Q: What surface does the binder cover on this target, a rhamnogalacturonan lyase domain-containing protein from Planctomycetota?

Here is the target: MDQKYDGPAPMAELTLRGRRVTRSTVLNDWGLQLRWLVTKDGKPAATVAAPRSGDSYEHPDTTPGTYEITLQTWRYVSYAKGADGEFTASKFIPISNAVRYTI

And here is the starting design, an 84-residue minibinder: SSNLTPEEREALRKRLMLRAGDLRDRAQEMLAKAEAAGDTAKAARLAALIDRINKLQGKMMLPGGSLERFRRKLERAMRVLDSQ

This is the structural model for those sequences.
Amino acid sequence: MDQKYDGPAPMAELTLRGRRVTRSTVLNDWGLQLRWLVTKDGKPAATVAAPRSGDSYEHPDTTPGTYEITLQTWRYVSYAKGADGEFTASKFIPISNAVRYTI
Amino acid sequence: SSNLTPEEREALRKRLMLRAGDLRDRAQEMLAKAEAAGDTAKAARLAALIDRINKLQGKMMLPGGSLERFRRKLERAMRVLDSQ
Repeated sequence: MDQKYDGPAPMAELTLRGRRVTRSTVLNDWGLQLRWLVTKDGKPAATVAAPRSGDSYEHPDTTPGTYEITLQTWRYVSYAKGADGEFTASKFIPISNAVRYTI
Repeated sequence: SSNLTPEEREALRKRLMLRAGDLRDRAQEMLAKAEAAGDTAKAARLAALIDRINKLQGKMMLPGGSLERFRRKLERAMRVLDSQ
């Protein structure tokens, strides 16, 4: 799949201190939606808006399990519109490493 | 008024995209507060504004659009948000 986005993909680094994840500045940022993706025990658990006014997130569920958190951005992968007028390839994509903790 | 080089035009587009992202994030924070307060009418207006900002960003990603028109639409969205 060809990328029609001009320039390198957005990118951030996550660090974990306890259960609080902090992101770096997002490199190559275009201001599209950001979100935290949380999985618990390998299953989707939450998607949470990640406004740029802050850089950190702490997931509220403290029940036992293995939690994994990544940062995602909305991305237009192709600007061509299909017959329905929608962009043919746009979705949230991961832009960070994963961080993981067990309770 | 001025002819921008391709590089200058691209920098402006990126700046407008980033500004739109900041505005959307602000609206999302206000939406969360309106929902917590049970103010469903305000929440609906904020959700509509967020949708409008998302659509504007999608249009700005298309080649060939008028960046001055996008700037004006973004300024109007900001005034709407400030009135909430």

A: It covers a patch of loops and neighboring strands, where aromatic side chains lie near exposed backbone and an arginine. Two binder helices and a loop rest against it. All structures here are predictions, and every binding outcome is inferred from them without any measurement.

Q: How does the binder fare with glutamine in place of Met61 and phenylalanine in place of Leu62?

A: Met61, on helix 2, lies against the target's Tyr5, Tyr76 and Tyr79, and Leu62, in the following loop, meets its Phe87. The calculation finds little difference, so the start remains the working design. Gln61 forms a backbone hydrogen bond with target Tyr5 and Phe62 reaches a broader patch, but helix 1 loses contacts with target Trp30. Gains and losses may cancel.

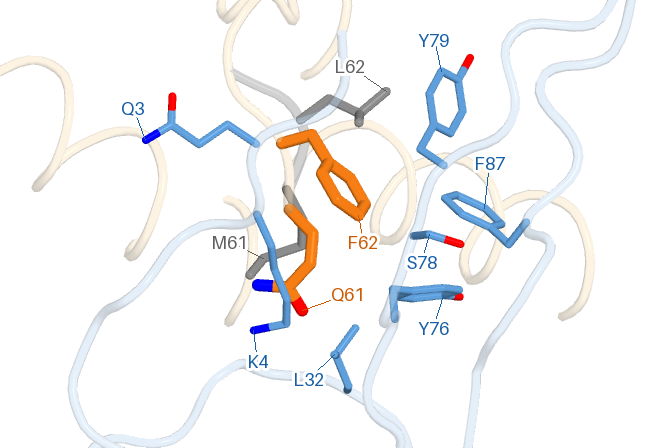
Glutamine in place of Met61 and phenylalanine in place of Leu62 near target Tyr76, Tyr79 and Phe87, with old side chains gray, new ones orange and target residues blue. Each close-up shows one of several predicted models, with close polar atoms joined by dashes; the text follows the consensus of the predictions, so the two can differ.

Q: What about leucine in place of Arg24?

A: This helix 1 arginine hydrogen-bonds to the target's Gly31 backbone and touches its Gln33, though it sits near the like charge of target Arg52. The mutant is predicted to bind worse. Leucine keeps only the Gln33 contact, suggesting that the hydrogen bond outweighs any repulsion.

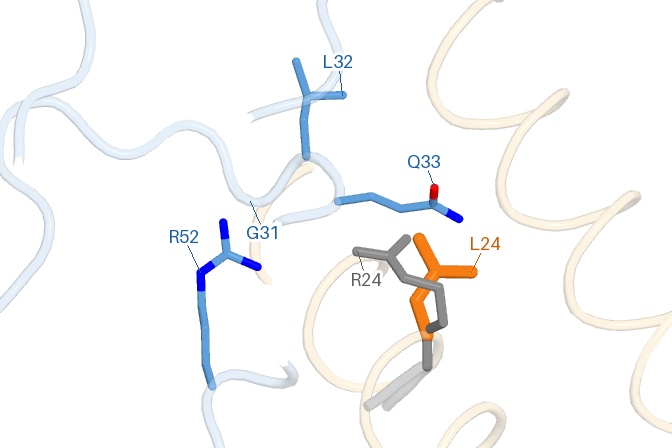
Leucine in place of Arg24, beside target Gly31, Gln33 and Arg52.

Q: And alanine in place of Leu62?

A: The loop leucine rests on target Phe87. With alanine the modelled interface improves, and this becomes the working design. Ala62 touches both Tyr79 and Phe87 on the target, and the binder shifts, bringing its Asn54 onto target Trp74 and its Lys59 into a salt bridge with target Glu86. The smaller side chain may let helix 2 settle closer.

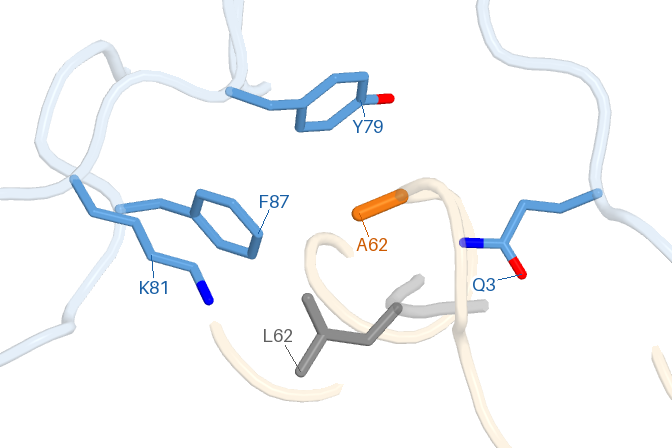
Alanine in place of Leu62, near target Tyr79 and Phe87.

Q: What does glutamate in place of Gln28 do?

A: Gln28, on helix 1, only grazes the target's Gln33 and Ala49. The swap is strongly disfavored by the calculation. Glutamate also makes little contact, while the binder moves and its Asn54 loses packing against target Gln33 and Trp74. The local contacts don't explain so large an effect.

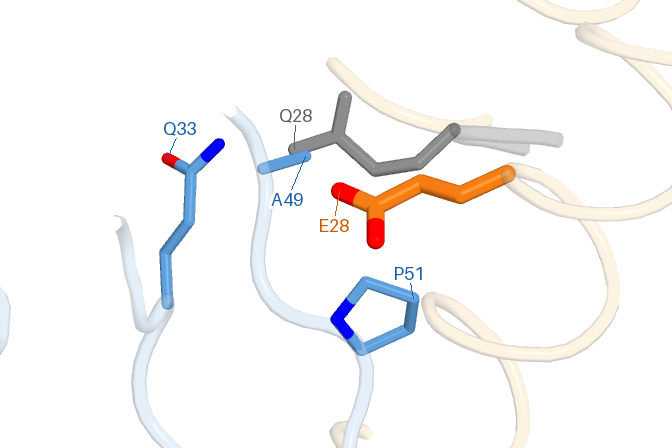
Glutamate in place of Gln28, with target Gln33, Ala49 and Pro51.

Q: How about glutamine in place of Met61, by itself?

A: In the working design, Met61 touches the target's Gln3, Trp30 and Leu32, with a backbone hydrogen bond to that Gln3. The modelled interface deteriorates sharply. Gln61 meets only target Tyr79, and the pose shifts. Methionine's nonpolar packing probably matters in this arrangement, whereas the earlier mutant that tolerated glutamine had a bulky phenylalanine next door.

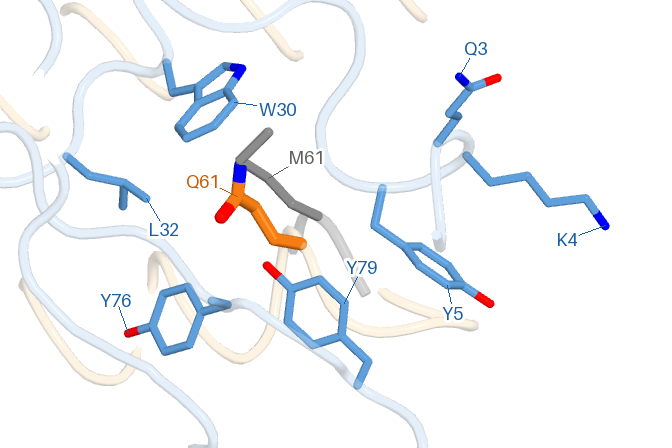
Glutamine in place of Met61, among target Gln3, Trp30, Leu32 and Tyr79.

Q: What happens with glycine in place of Arg24?

A: Arg24 now hydrogen-bonds to the target backbone at both Gly31 and Leu32. This swap is expected to reduce affinity. Glycine makes no lasting contact and the binder shifts. Like leucine, it lacks a side chain that can donate those bonds, which is the likely cost.

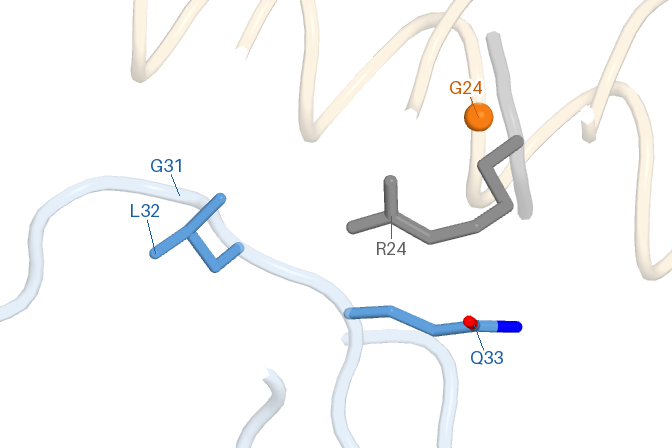
Glycine in place of Arg24, facing target Gly31, Leu32 and Gln33.

Q: And glutamine in place of Asn54?

A: Asn54, on helix 2, hydrogen-bonds to target Gln33 and fits against it and target Trp74. The mutant is predicted to bind much worse. Glutamine keeps the bond and adds a backbone hydrogen bond with target Tyr76, but loses the packing as the binder moves. One extra methylene may be too much for this spot.

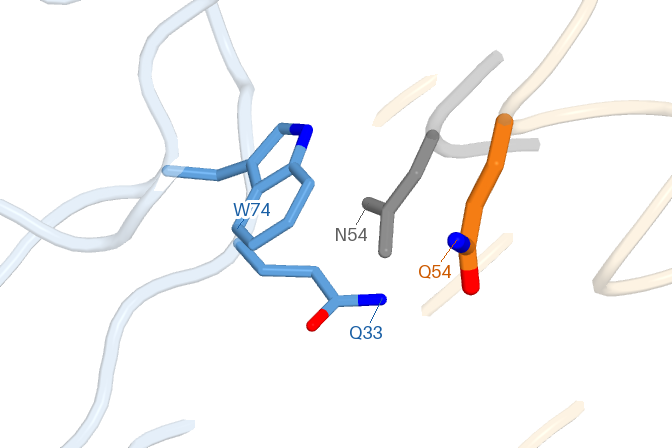
Glutamine in place of Asn54, beside target Gln33 and Trp74.

Q: What about glutamate in place of Gln28 together with alanine in place of Lys59?

A: Gln28 has only its glancing contacts, while Lys59, on helix 2, pairs with the target's Glu86 and leans on its Phe87. The calculation favors this mutant, and both swaps join the working design. Glu28 hydrogen-bonds to target Gln33, Ala59 scarcely reaches the target, and binder Asp25 gains a bond to the target's Ser53 backbone. Since glutamate alone was disfavored, removing the lysine may free the binder to sit where Glu28 is useful. Alanine alone is untested.

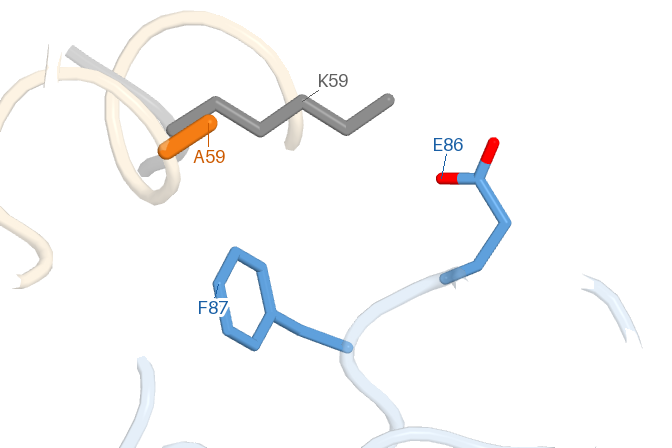
Alanine in place of Lys59, near target Glu86 and Phe87.

Q: How does phenylalanine in place of Asp25 fare?

A: Asp25, on helix 1, nestles against the target's Pro51 and Arg52 and hydrogen-bonds to its backbone at Arg52 and Ser53. Predicted binding is far worse. Phenylalanine retains only the Pro51 contact, presumably because its ring cannot replace a carboxylate as a hydrogen-bond acceptor.

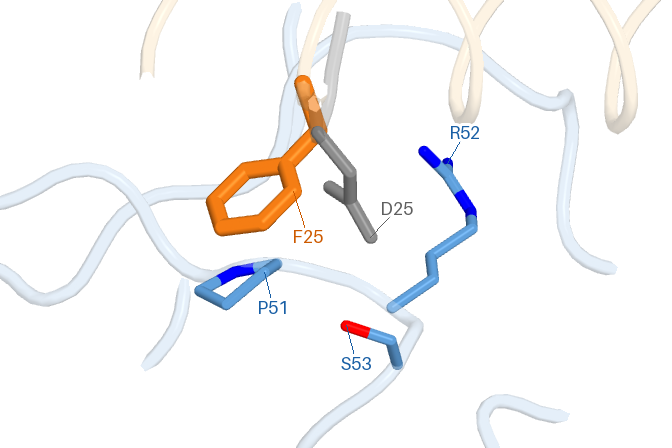
Phenylalanine in place of Asp25, against target Pro51, Arg52 and Ser53.

Q: And aspartate in place of Gly21?

A: Gly21, on helix 1, lies just within reach of target Gly31 and Arg52. The modelled interface deteriorates badly. Aspartate gains a salt bridge to that arginine, but the binder shifts, losing the bond from its Arg24 to target Gly31 and some packing on target Asp29 and Trp30. There may be too little room for the added side chain.

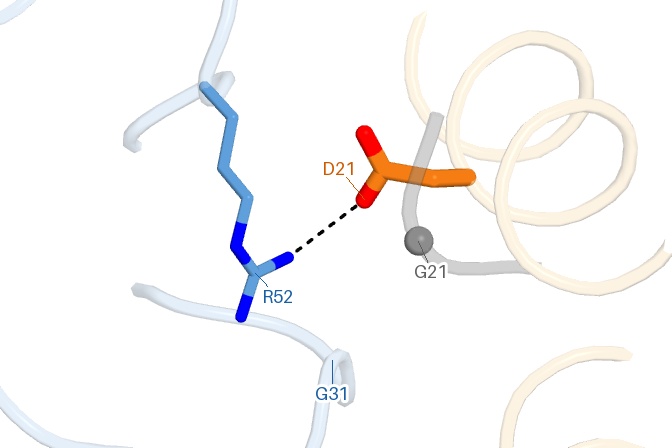
Aspartate in place of Gly21, near target Gly31 and Arg52.

Q: What of phenylalanine in place of Glu10 with methionine in place of Ala62?

A: Glu10, early in helix 1, brushes target Trp30, and Ala62 sits on target Tyr79 and Phe87. The pair is expected to reduce affinity greatly. Phe10 contacts the target's Asp6 and Trp30 and Met62 adds its Lys81, but binder Asp25 and Glu28 each lose a hydrogen bond. Bulk at the edges may disturb the center, though neither swap can be singled out.

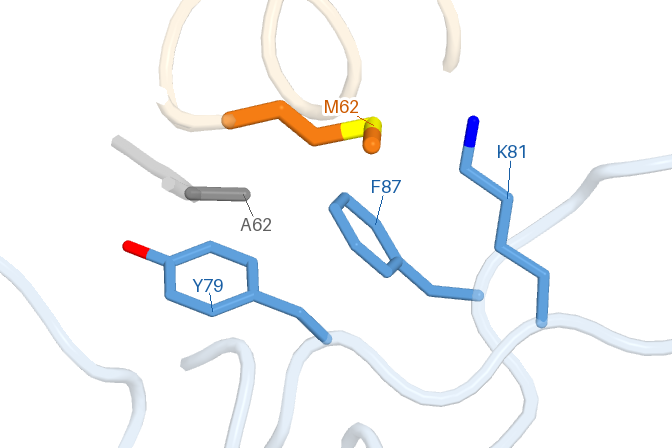
Methionine in place of Ala62, with target Tyr79, Lys81 and Phe87.

Q: What follows from glutamine in place of Leu18 and isoleucine in place of Arg24?

A: Leu18, on helix 1, covers target Asp29 and Trp30, and Arg24 bonds to the adjacent target backbone. The calculation heavily disfavors the mutant. No reliable placement emerges, so new contacts are unknown. Losing nonpolar packing and hydrogen bonds together is a plausible cause.

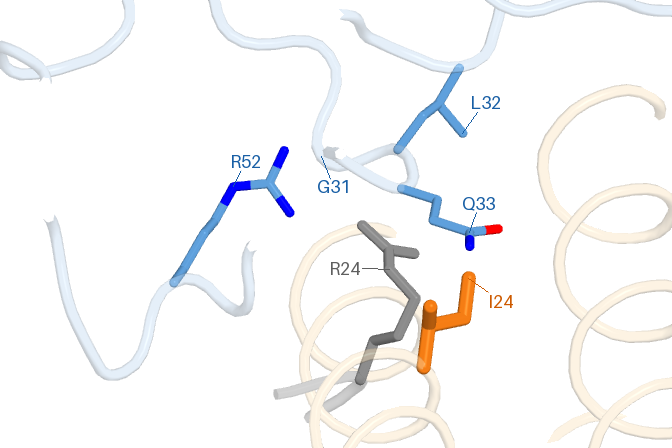
Isoleucine in place of Arg24, with target Gly31, Leu32 and Gln33.

Q: And tryptophan in place of Met17 with leucine in place of Asn54?

A: Met17, on helix 1, touches target Trp30, while Asn54 engages target Gln33 and Trp74. This mutant is predicted to bind far worse, and its position is too uncertain to read contacts from. Crowding by tryptophan or the loss of asparagine's hydrogen bond could be responsible.

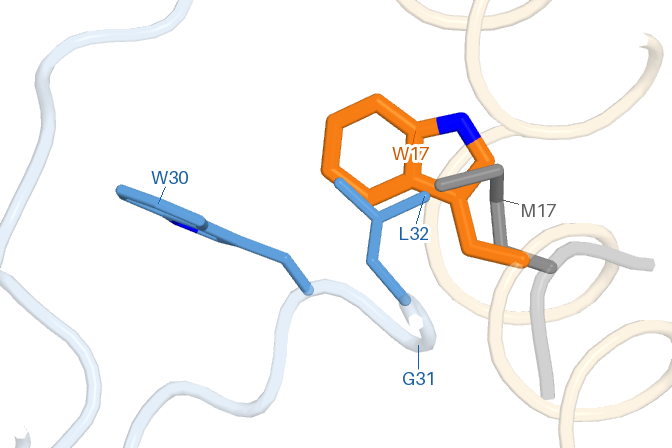
Tryptophan in place of Met17, with target Trp30, Gly31 and Leu32.

Q: How about tyrosine in place of Glu10 and proline in place of Asp25?

A: Glu10 skims target Trp30, and Asp25 holds the target backbone at Arg52 and Ser53. A large drop in affinity is expected. Tyr10 meets target Gly7 and Trp30, but Pro25 has no stable contact and the pose changes. Proline removes the carboxylate and may distort the helix, although the two swaps' effects aren't separated.

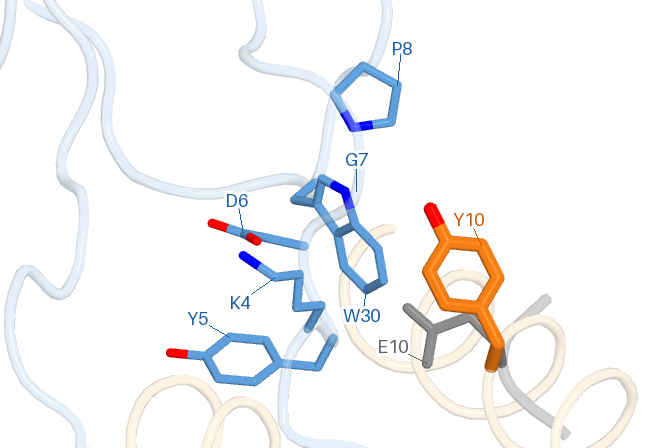
Tyrosine in place of Glu10, near target Gly7 and Trp30.

Q: What does glutamate in place of Asp25 do?

A: Asp25 makes those same two bonds to the target backbone. Predicted binding is essentially unchanged, so the working design keeps aspartate. Glutamate retains the bond at target Arg52 and trades the one at Ser53 for a salt bridge with the arginine. Either acid seems to suit this loop.

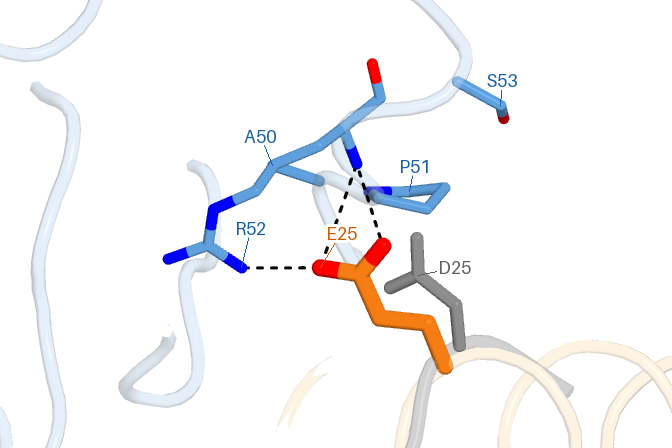
Glutamate in place of Asp25, beside target Pro51, Arg52 and Ser53.

Q: And arginine in place of Asn54?

A: Asn54 bonds to the target's Gln33 and rests on its Trp74. Here the modelled interface deteriorates markedly. Arginine still touches Trp74 and makes a backbone hydrogen bond with target Tyr76, but gives up Gln33, while binder Asp25 loses its bond to target Ser53. As with glutamine, a longer side chain appears to fit poorly.

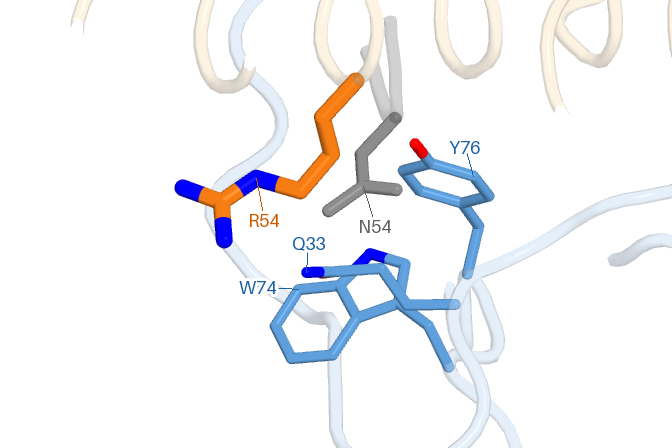
Arginine in place of Asn54, among target Gln33, Trp74 and Tyr76.

Q: Which design comes out best overall?

A: It carries glutamate in place of Gln28, alanine in place of Lys59 and alanine in place of Leu62. It is predicted to bind far better than the start, with a confidently modelled interface.

Its sequence is: SSNLTPEEREALRKRLMLRAGDLRDRAEEMLAKAEAAGDTAKAARLAALIDRINKLQGAMMAPGGSLERFRRKLERAMRVLDSQ

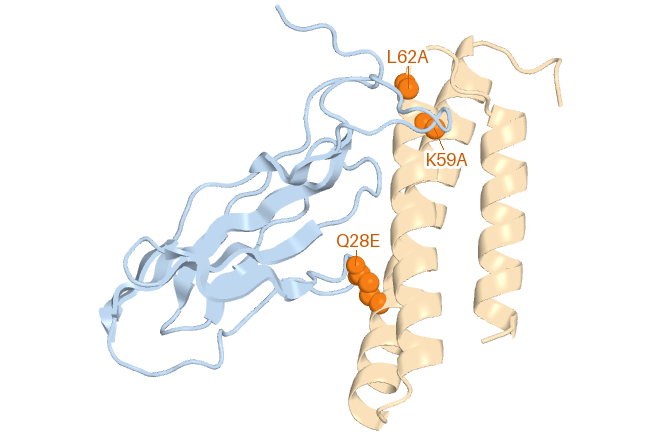
The final complex, with the target pale blue, the binder pale orange and side chains that differ from the start as orange spheres.

Q: So what does this target want from a binder?

A: The predictions favor hydrogen bonds to its loop backbones, from arginine at binder position 24 and an acid at 25, with glycine kept at 21. They favor a compact asparagine at 54 against target Gln33 and Trp74, and glutamate at 28 when alanine accompanies it at 59.

Around that polar center, the favored model has binder Met17 and Leu18 on target Trp30, binder Gln57 bonded to target Gly31, binder Met61 on target Leu32, and a small alanine at 62 on target Tyr79 and Phe87. The calculations argue against removing the backbone-binding side chains, lengthening residue 54, or adding a salt bridge or extra bulk at the expense of the central hydrogen bonds.